The target is a bacterial alkyl hydroperoxide reductase subunit C/thiol specific antioxidant domain-containing protein.

Target sequence: MAVPDSKEHRNYLGLKRGESFRLSQVAADTLIVEVLSMYCPFCQAEAPAVNTLYAMIEDDPALREKVKIIGIAAGNTKLERDMFVDTFDIPFPVFADADFLFHKALGEVRTPYFLGVRITGGAATVFHSSLGAFEDPASFLSLIIERSRSNSAEVSP

Starting binder sequence: DDDDDDDDEAFIRRFVRQVRRGKDFLKWNLKGRREEISPREWRAIVKRMARRLRKVLKREGVKESVIRRMLSKFREIMEDV

Folding the sequences together gives this model.
Amino acid sequence: MAVPDSKEHRNYLGLKRGESFRLSQVAADTLIVEVLSMYCPFCQAEAPAVNTLYAMIEDDPALREKVKIIGIAAGNTKLERDMFVDTFDIPFPVFADADFLFHKALGEVRTPYFLGVRITGGAATVFHSSLGAFEDPASFLSLIIERSRSNSAEVSP
Amino acid sequence: DDDDDDDDEAFIRRFVRQVRRGKDFLKWNLKGRREEISPREWRAIVKRMARRLRKVLKREGVKESVIRRMLSKFREIMEDV
């Protein structure tokens, strides 16, 4: 993924200047990923709730350095990504996926789609995957935090 | 010698192609969900997107004549969903 041009977004993700980065390099314990499209009316409708989720995380000193949010704009060019970001005053980084590379790697999910990604020791592991809008940002955040702690993938036979 | 007219045409063509791809993705995404978006609601959404397209293009320094053509193409493609 391309490193954000914005210094504010680079600082948010704990990234240095560069051409590209891997999700495992994000300075967080948990990364929430929204797969979206500028053309998707459900994504447009969900944007205020996702902004609220962002604000809840940033307002909590126990969470704001540990939990981060990004968007992946499936099949959108930088222009289309910018249209979405500008329309909804999106405060978190949204990455253009113009060639559907990330979208295909995720199994060509419909939008909006939410992933919870655990970042541990330079590895990124999906622990939560869900299609569709969440109804309540606080409930979704609680669910993500609870699932991030379960570590069921670490309890192997 | 002139110009950015040929560059403008190429830019508009790439944009139109991308909007058609976005429309195709939207149709795929909405399959089985279409009844949740009325034609009236959809037209309002297209108008919102067109306003934001104009705003972003102006910020990027695209000249007004090109913006007007892109908006016209955008509405034509998206209102036929």

All structures and binding effects described here were computed, and none was observed experimentally.

## Candidate 1

With valine in place of binder Leu53 and tyrosine in place of Phe74, the candidate came out behind the starting design in the prediction. Leu53, in the second helix, had rested against target Leu79 and Met83, whereas the shorter valine reached only Met83. Binder Phe15 also lost Leu79, so poorer coverage of this hydrophobic patch may have outweighed small gains elsewhere. Either aromatic residue at position 74 only grazed target Tyr39.

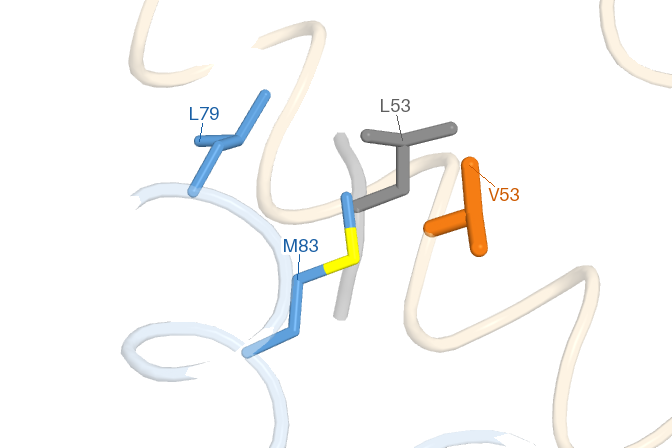
Valine in place of binder Leu53 near target Leu79 and Met83, with the old side chain gray, the new one orange and target residues blue. Throughout, dashed lines are the polar contacts of just the one model drawn; the description keeps to bonds found in a majority of the models.

## Candidate 2

Arginine in place of Val19, asparagine in place of Arg21 and valine in place of Leu30, all in the binder's first helix, were together predicted to be very harmful. Arg19 gained a hydrogen bond to target Tyr39 and a salt bridge with Glu80, and Val30 touched target Pro41 as well as Phe42. Asn21, however, lost the arginine's hydrogen bond to the backbone of target Ala98. That loss, or the cost of fitting a large charged residue at position 19, could have been responsible.

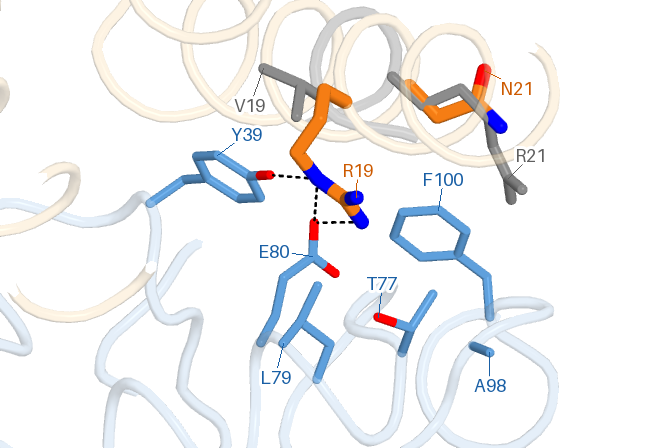
Arginine in place of binder Val19 and asparagine in place of Arg21, with target Tyr39, Glu80 and Ala98.

## Candidate 3

The binder received leucine in place of both Arg33 and Arg52, and glutamate in place of Val56, and was predicted to bind worse. Leu33, in the loop after the first helix, still met target Phe42 but could not replace the arginine's hydrogen bond to the target Thr111 backbone. Glu56 gave up target Leu79 and brought a negative charge close to Asp82 and Asp86, a likely source of repulsion. Leu52 retained the contact with target Thr87.

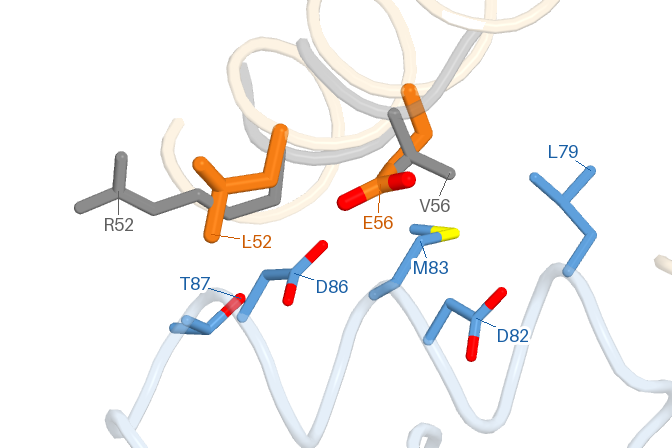
Glutamate in place of binder Val56 and leucine in place of Arg52, with target Asp82, Met83, Asp86 and Thr87.

## Candidate 4

A binder with phenylalanine in place of Glu36, glutamine in place of Arg48 and leucine in place of Arg52 was inferior by the score. Phe36 made a new contact from the loop to target Phe42. In the second helix, Gln48 largely withdrew from target Thr87, while Leu52 reached nothing beyond that same threonine. These modest shifts did not clearly explain the result.

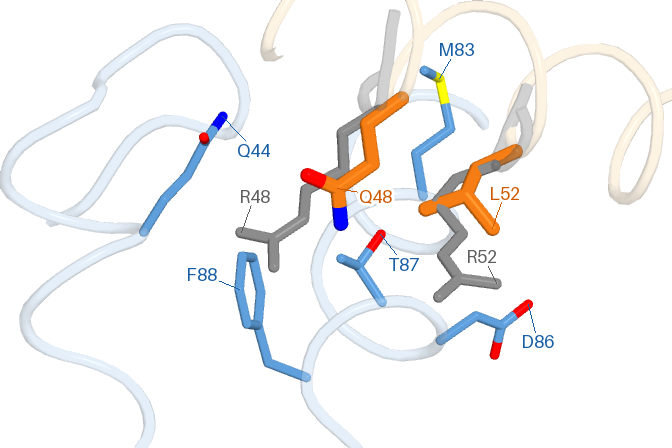
Leucine in place of binder Arg52 and glutamine in place of Arg48, with target Gln44, Thr87 and Phe88.

## Candidate 5

Asparagine in place of binder Gln18, combined with methionine in place of Arg52, came out ahead in the prediction, and both were carried forward. Asn18 stayed against target Thr77 but lost the hydrogen bonds to Glu80 and the Gly75 backbone. Met52 extended from target Thr87 to Met38 and Met83, which leucine had not done, and binder Met49 and Phe74 settled against target Tyr39. A flexible, nonpolar side chain filling this methionine-rich patch was a plausible source of the gain, although neither change was tested alone.

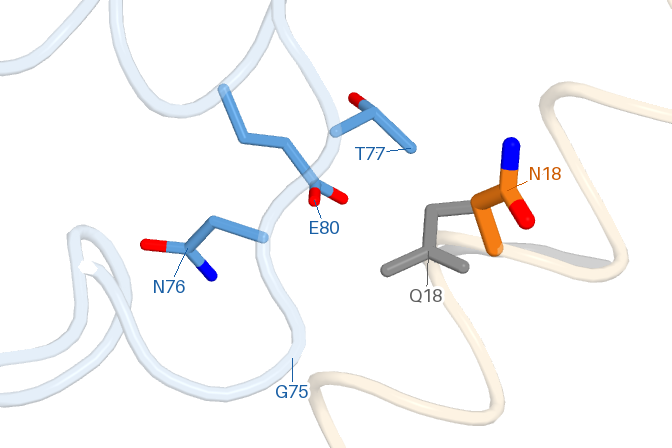
Asparagine in place of binder Gln18, with target Gly75, Thr77 and Glu80.

## Candidate 6

With valine in place of Phe25, glutamate in place of Arg33 and valine in place of Ile37, the binder was predicted to bind far worse than the best design so far. The Phe25 ring had lain among target Ser37, Phe100, His103 and Thr111, and valine kept only Phe100. Glu33 made no lasting contact, despite a charge opposite to that of nearby target Arg110. Val37 left target Pro41 and scarcely reached Phe42. The first helix and the following loop thus appeared to loosen together.

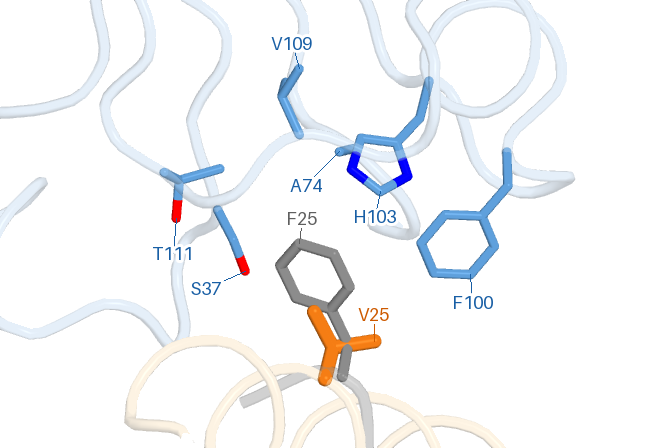
Valine in place of binder Phe25, with target Ser37, Phe100, His103 and Thr111.

## Candidate 7

Proline in place of binder Val19, glycine in place of Asn29 and lysine in place of Arg33 left the candidate far behind in the prediction. No reliable bound arrangement emerged, so new contacts could not be assessed. Asn29 had formed hydrogen bonds to target Thr111 and its backbone, and glycine has no side chain with which to do so. Proline and glycine also tend to destabilize helices, and both fell within the first one.

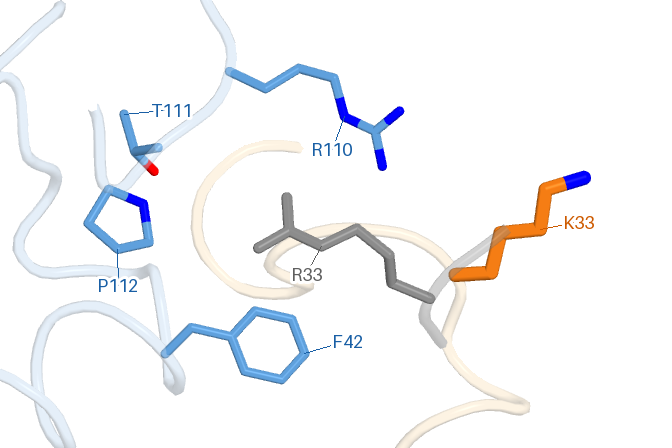
Lysine in place of binder Arg33, laid onto the earlier design's pose, with target Phe42, Arg110 and Thr111.

## Candidate 8

Histidine in place of binder Phe25 and lysine in place of Arg59 were predicted to be harmless, and the best design so far was retained. His25 touched only target Phe100, and Lys59 did not hold the salt bridge with target Asp86. Valine at position 25 had lost the same contacts in a much poorer candidate, so either a flat ring offered something valine did not, or the accompanying changes accounted for the difference.

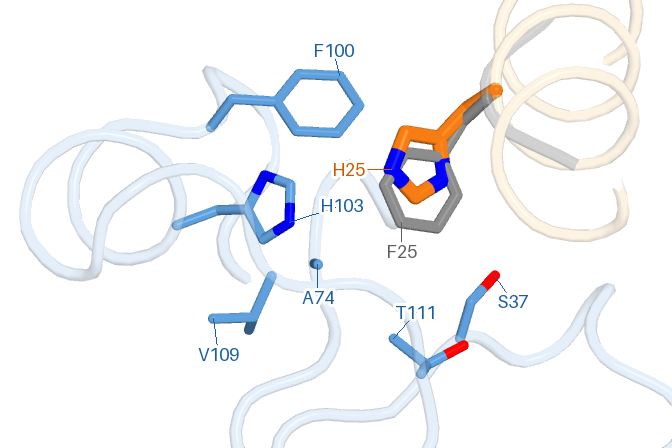
Histidine in place of binder Phe25, with target Ser37, Phe100, His103 and Thr111.

## Candidate 9

The binder with aspartate in place of Asn29 and leucine in place of Arg33 was markedly inferior by the score. Asp29 formed a salt bridge with target Arg110, and Leu33 lay against target Pro41 and Phe42, but both positions lost their hydrogen bonds to target Thr111. Binder Trp28 also came away from target His103, Val109 and Arg110. Unlike asparagine, aspartate cannot donate a side-chain hydrogen bond, and the new charge pair and added packing seemed poor compensation.

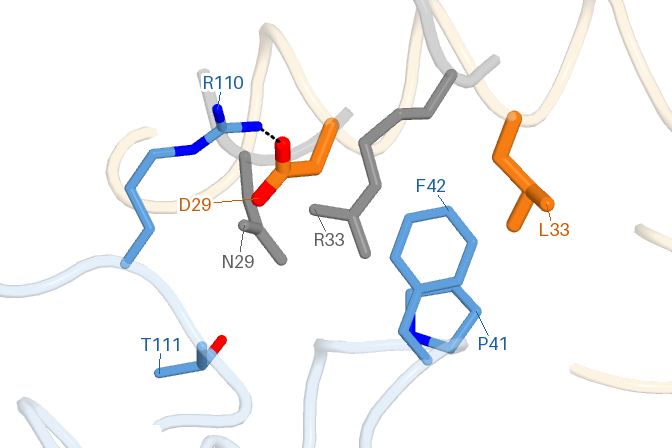
Aspartate in place of binder Asn29 and leucine in place of Arg33, with the old binder laid onto the new pose, near target Phe42, Arg110 and Thr111.

## Candidate 10

Carrying glutamate in place of Lys31, glutamine in place of Val56 and arginine in place of Ser72, the binder came out about level in the prediction, and the changes were not kept. Loop position 31 bonded to target Arg110 through its own backbone, which survived the charge reversal. Gln56 preserved the contacts with target Leu79, Asp82 and Met83 and added a hydrogen bond to the Asp82 backbone. Position 72 stayed clear of the target.

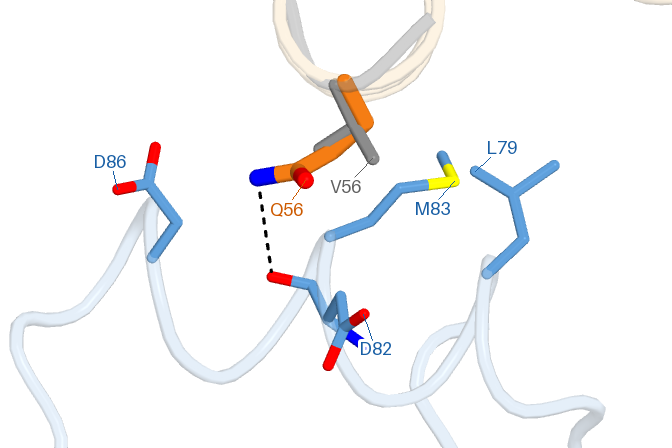
Glutamine in place of binder Val56, with target Leu79, Asp82, Met83 and Asp86.

## Candidate 11

Histidine in place of binder Phe25, this time with methionine in place of Arg48, was predicted to bind about as well as the best design so far, which stood. His25 again kept only target Phe100. Met48 traded a hydrogen bond to target Gln44 for contact with Thr87 and Phe88, while binder Met52 slipped off target Met38. Gains and losses may have cancelled.

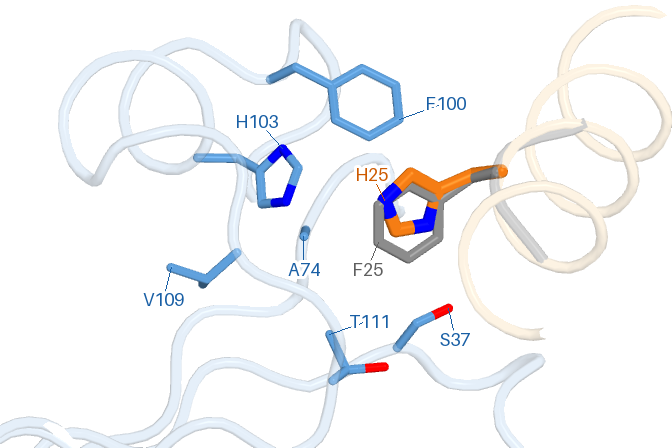
Histidine in place of binder Phe25, with target Ser37, Phe100, His103 and Thr111.

## Candidate 12

Aspartate in place of binder Gly22 and alanine in place of Leu26 were predicted to be severely harmful. The candidate could not be placed on the target with confidence. Both positions had faced target Tyr39 from the first helix, Gly22 skimming it and Leu26 resting on it. Aspartate may have forced bulk and charge into a tight space, while alanine removed most of a hydrophobic side chain.

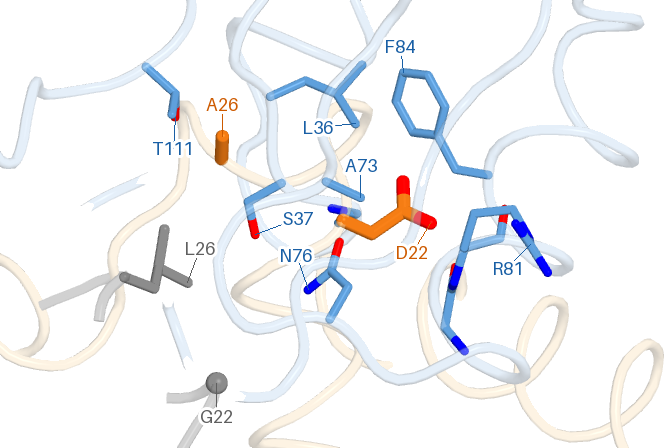
Alanine in place of binder Leu26 and aspartate in place of Gly22, laid onto the earlier design's pose, with target Ser37, Met38 and Glu80.

## Candidate 13

With threonine in place of Asn29 and glutamate in place of Leu57, the binder was predicted to bind worse. Thr29 touched target Thr111 but made none of the asparagine's hydrogen bonds, and binder Trp28 lost target His103. Glu57 remained against target Leu79, putting a charge beside a nonpolar side chain. Either change could have contributed.

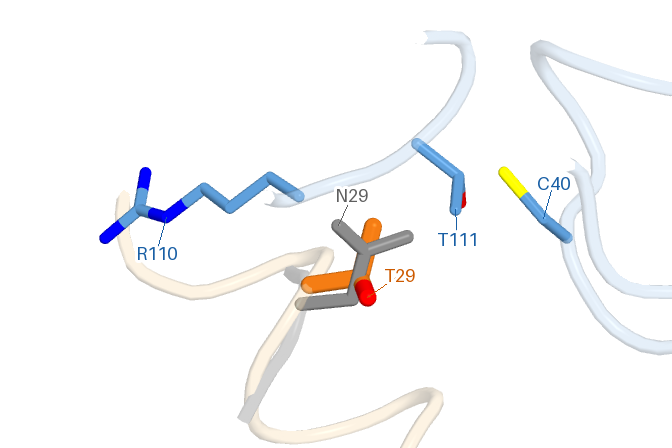
Threonine in place of binder Asn29, with target Cys40, Arg110 and Thr111.

## Candidate 14

Histidine in place of binder Arg21, valine in place of Phe25 and phenylalanine in place of Leu53 gave a candidate that was far inferior by the score. Arg21 had engaged the target Ala98 backbone, Asp99 and Phe100, and the shorter histidine held none of them. Val25 again retained only target Phe100, and binder Trp28 lost target His103. Phe53 kept target Met83 but exchanged Leu79 for Met38 and Glu80. The combined losses along the first helix were a likely contributor.

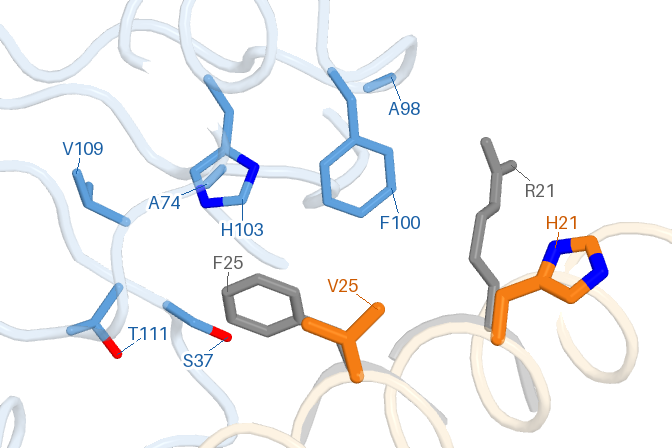
Valine in place of binder Phe25 and histidine in place of Arg21, with target Ala98, Phe100, His103 and Thr111.

## Candidate 15

The binder with phenylalanine in place of Arg48, glutamine in place of Val56 and leucine in place of Met78 was superior by the score, and all three changes were carried forward. Phe48 gave up the hydrogen bond to target Gln44 and lay against Thr87 and Phe88. Gln56 left target Leu79 and formed a hydrogen bond to Asp86, suiting that acidic edge without adding negative charge. Leu78, in the third helix, maintained contact with target Tyr39. The aromatic packing may have helped, but glutamine at 56 and methionine at 48 had each appeared in level candidates, and no single change could be credited.

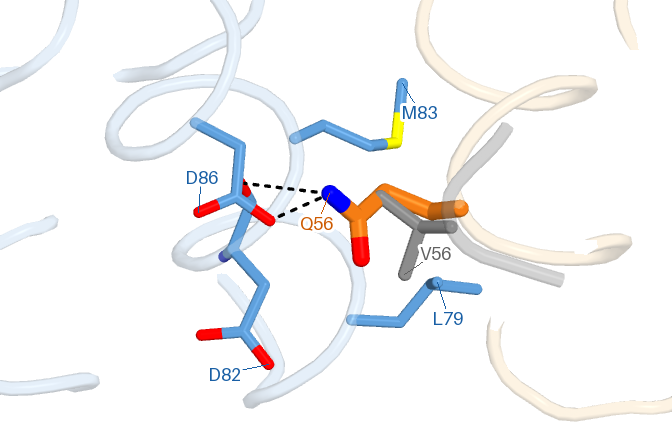
Glutamine in place of binder Val56, with target Asp82, Met83 and Asp86.

## Candidate 16

Arginine in place of both Lys27 and Ala44, with lysine in place of Arg59, left the binder about even by the score with the best design so far, which was retained. Positions 27 and 44 had no persistent target contact before or after. Here Lys59 preserved the salt bridge with target Asp86, consistent with an exchange of like charges.

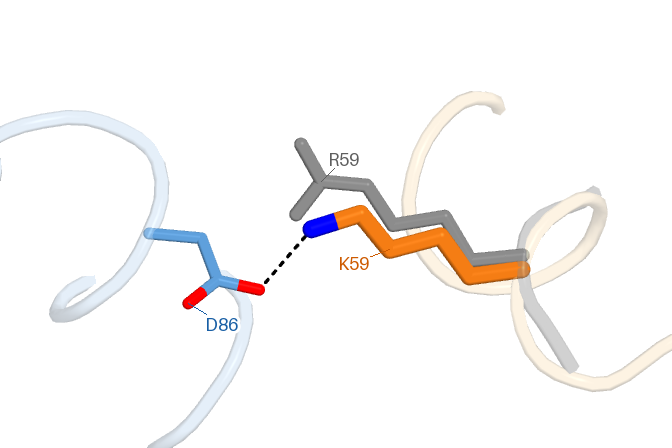
Lysine in place of binder Arg59, with target Asp86.

## Candidate 17

Glutamate in place of binder Asp7, alanine in place of Asp24 and valine in place of Leu71 were predicted to be harmless, and were not adopted. None of these helical positions engaged the target with either side chain, which probably explained the tolerance.

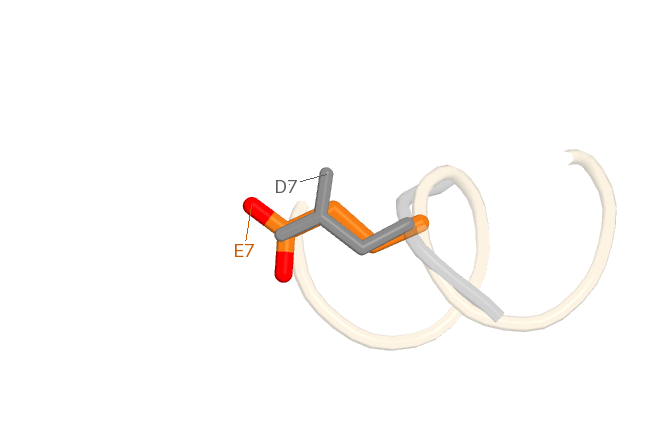
Glutamate in place of binder Asp7, with no target residue close enough to be drawn.

## Candidate 18

With alanine in place of Glu35 and lysine in place of Arg59, the binder came out neither ahead nor behind in the prediction, and the best design so far stood. Loop position 35 remained out of contact, and Lys59 again paired with target Asp86.

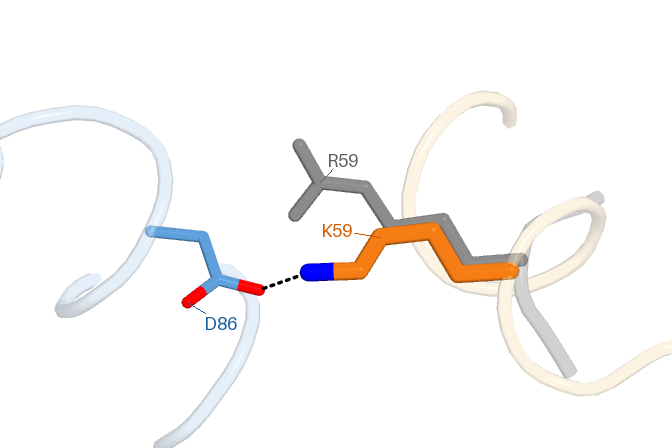
Lysine in place of binder Arg59, with target Asp86.

## Candidate 19

Leucine in place of Asp4 and glycine in place of Lys47 gave a binder predicted to bind much worse. Neither position held a target contact before or after, so any effect was presumably indirect. Glycine may have weakened the second helix, where binder Ile45 lost target Pro41 and Phe48 lost target Phe88. Binder Asn29 also stopped resting against target Arg110.

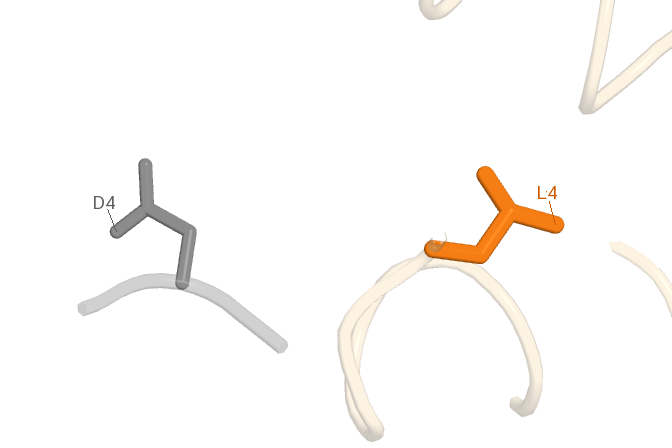
Leucine in place of binder Asp4, with the old binder laid onto the new pose and no target residue close enough to be drawn.

## The final design and the target's preferences

Candidate 15 was the best design overall. It combined Asn18, Phe48, Met52, Gln56 and Leu78, had a confidently modelled interface and came out far ahead of the start in the prediction.

Final binder sequence: DDDDDDDDEAFIRRFVRNVRRGKDFLKWNLKGRREEISPREWRAIVKFMARMLRKQLKREGVKESVIRRMLSKFREILEDV

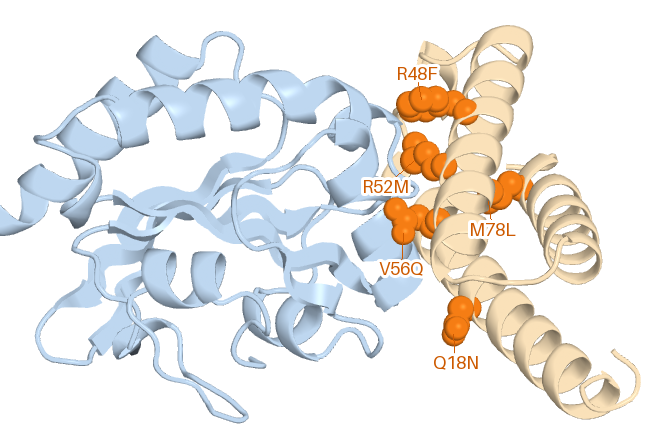
The whole final complex, with the target pale blue, the binder pale orange and the side chains that differ from the start as orange spheres.

Because changes were made in groups, the preferences of individual positions remained inferences. In the binder's first helix and loop, the predictions favored keeping Arg21 to reach the target Ala98 backbone, and Asn29 and Arg33 to form hydrogen bonds with target Thr111. They also favored a ring at position 25 against target Phe100, with histidine tolerated, and tiny Gly22 with hydrophobic Leu26 facing target Tyr39. Binder Trp28, never changed, covered target His103, Val109 and Arg110.

Along the second helix, the predictions favored large nonpolar side chains: Phe48 and Met52 over target Met38, Met83, Thr87 and Phe88, and leucines at 53 and 57 against target Leu79. Beside target Asp82 and Asp86, they favored neutral glutamine at 56 and accepted either arginine or lysine at 59.

The predictions disfavored candidates that put acidic residues at binder positions 22, 29, 33, 56 or 57, valine at 25, or new glycine or proline within a helix. New salt bridges did not rescue candidates that had lost hydrogen bonds to the target backbone.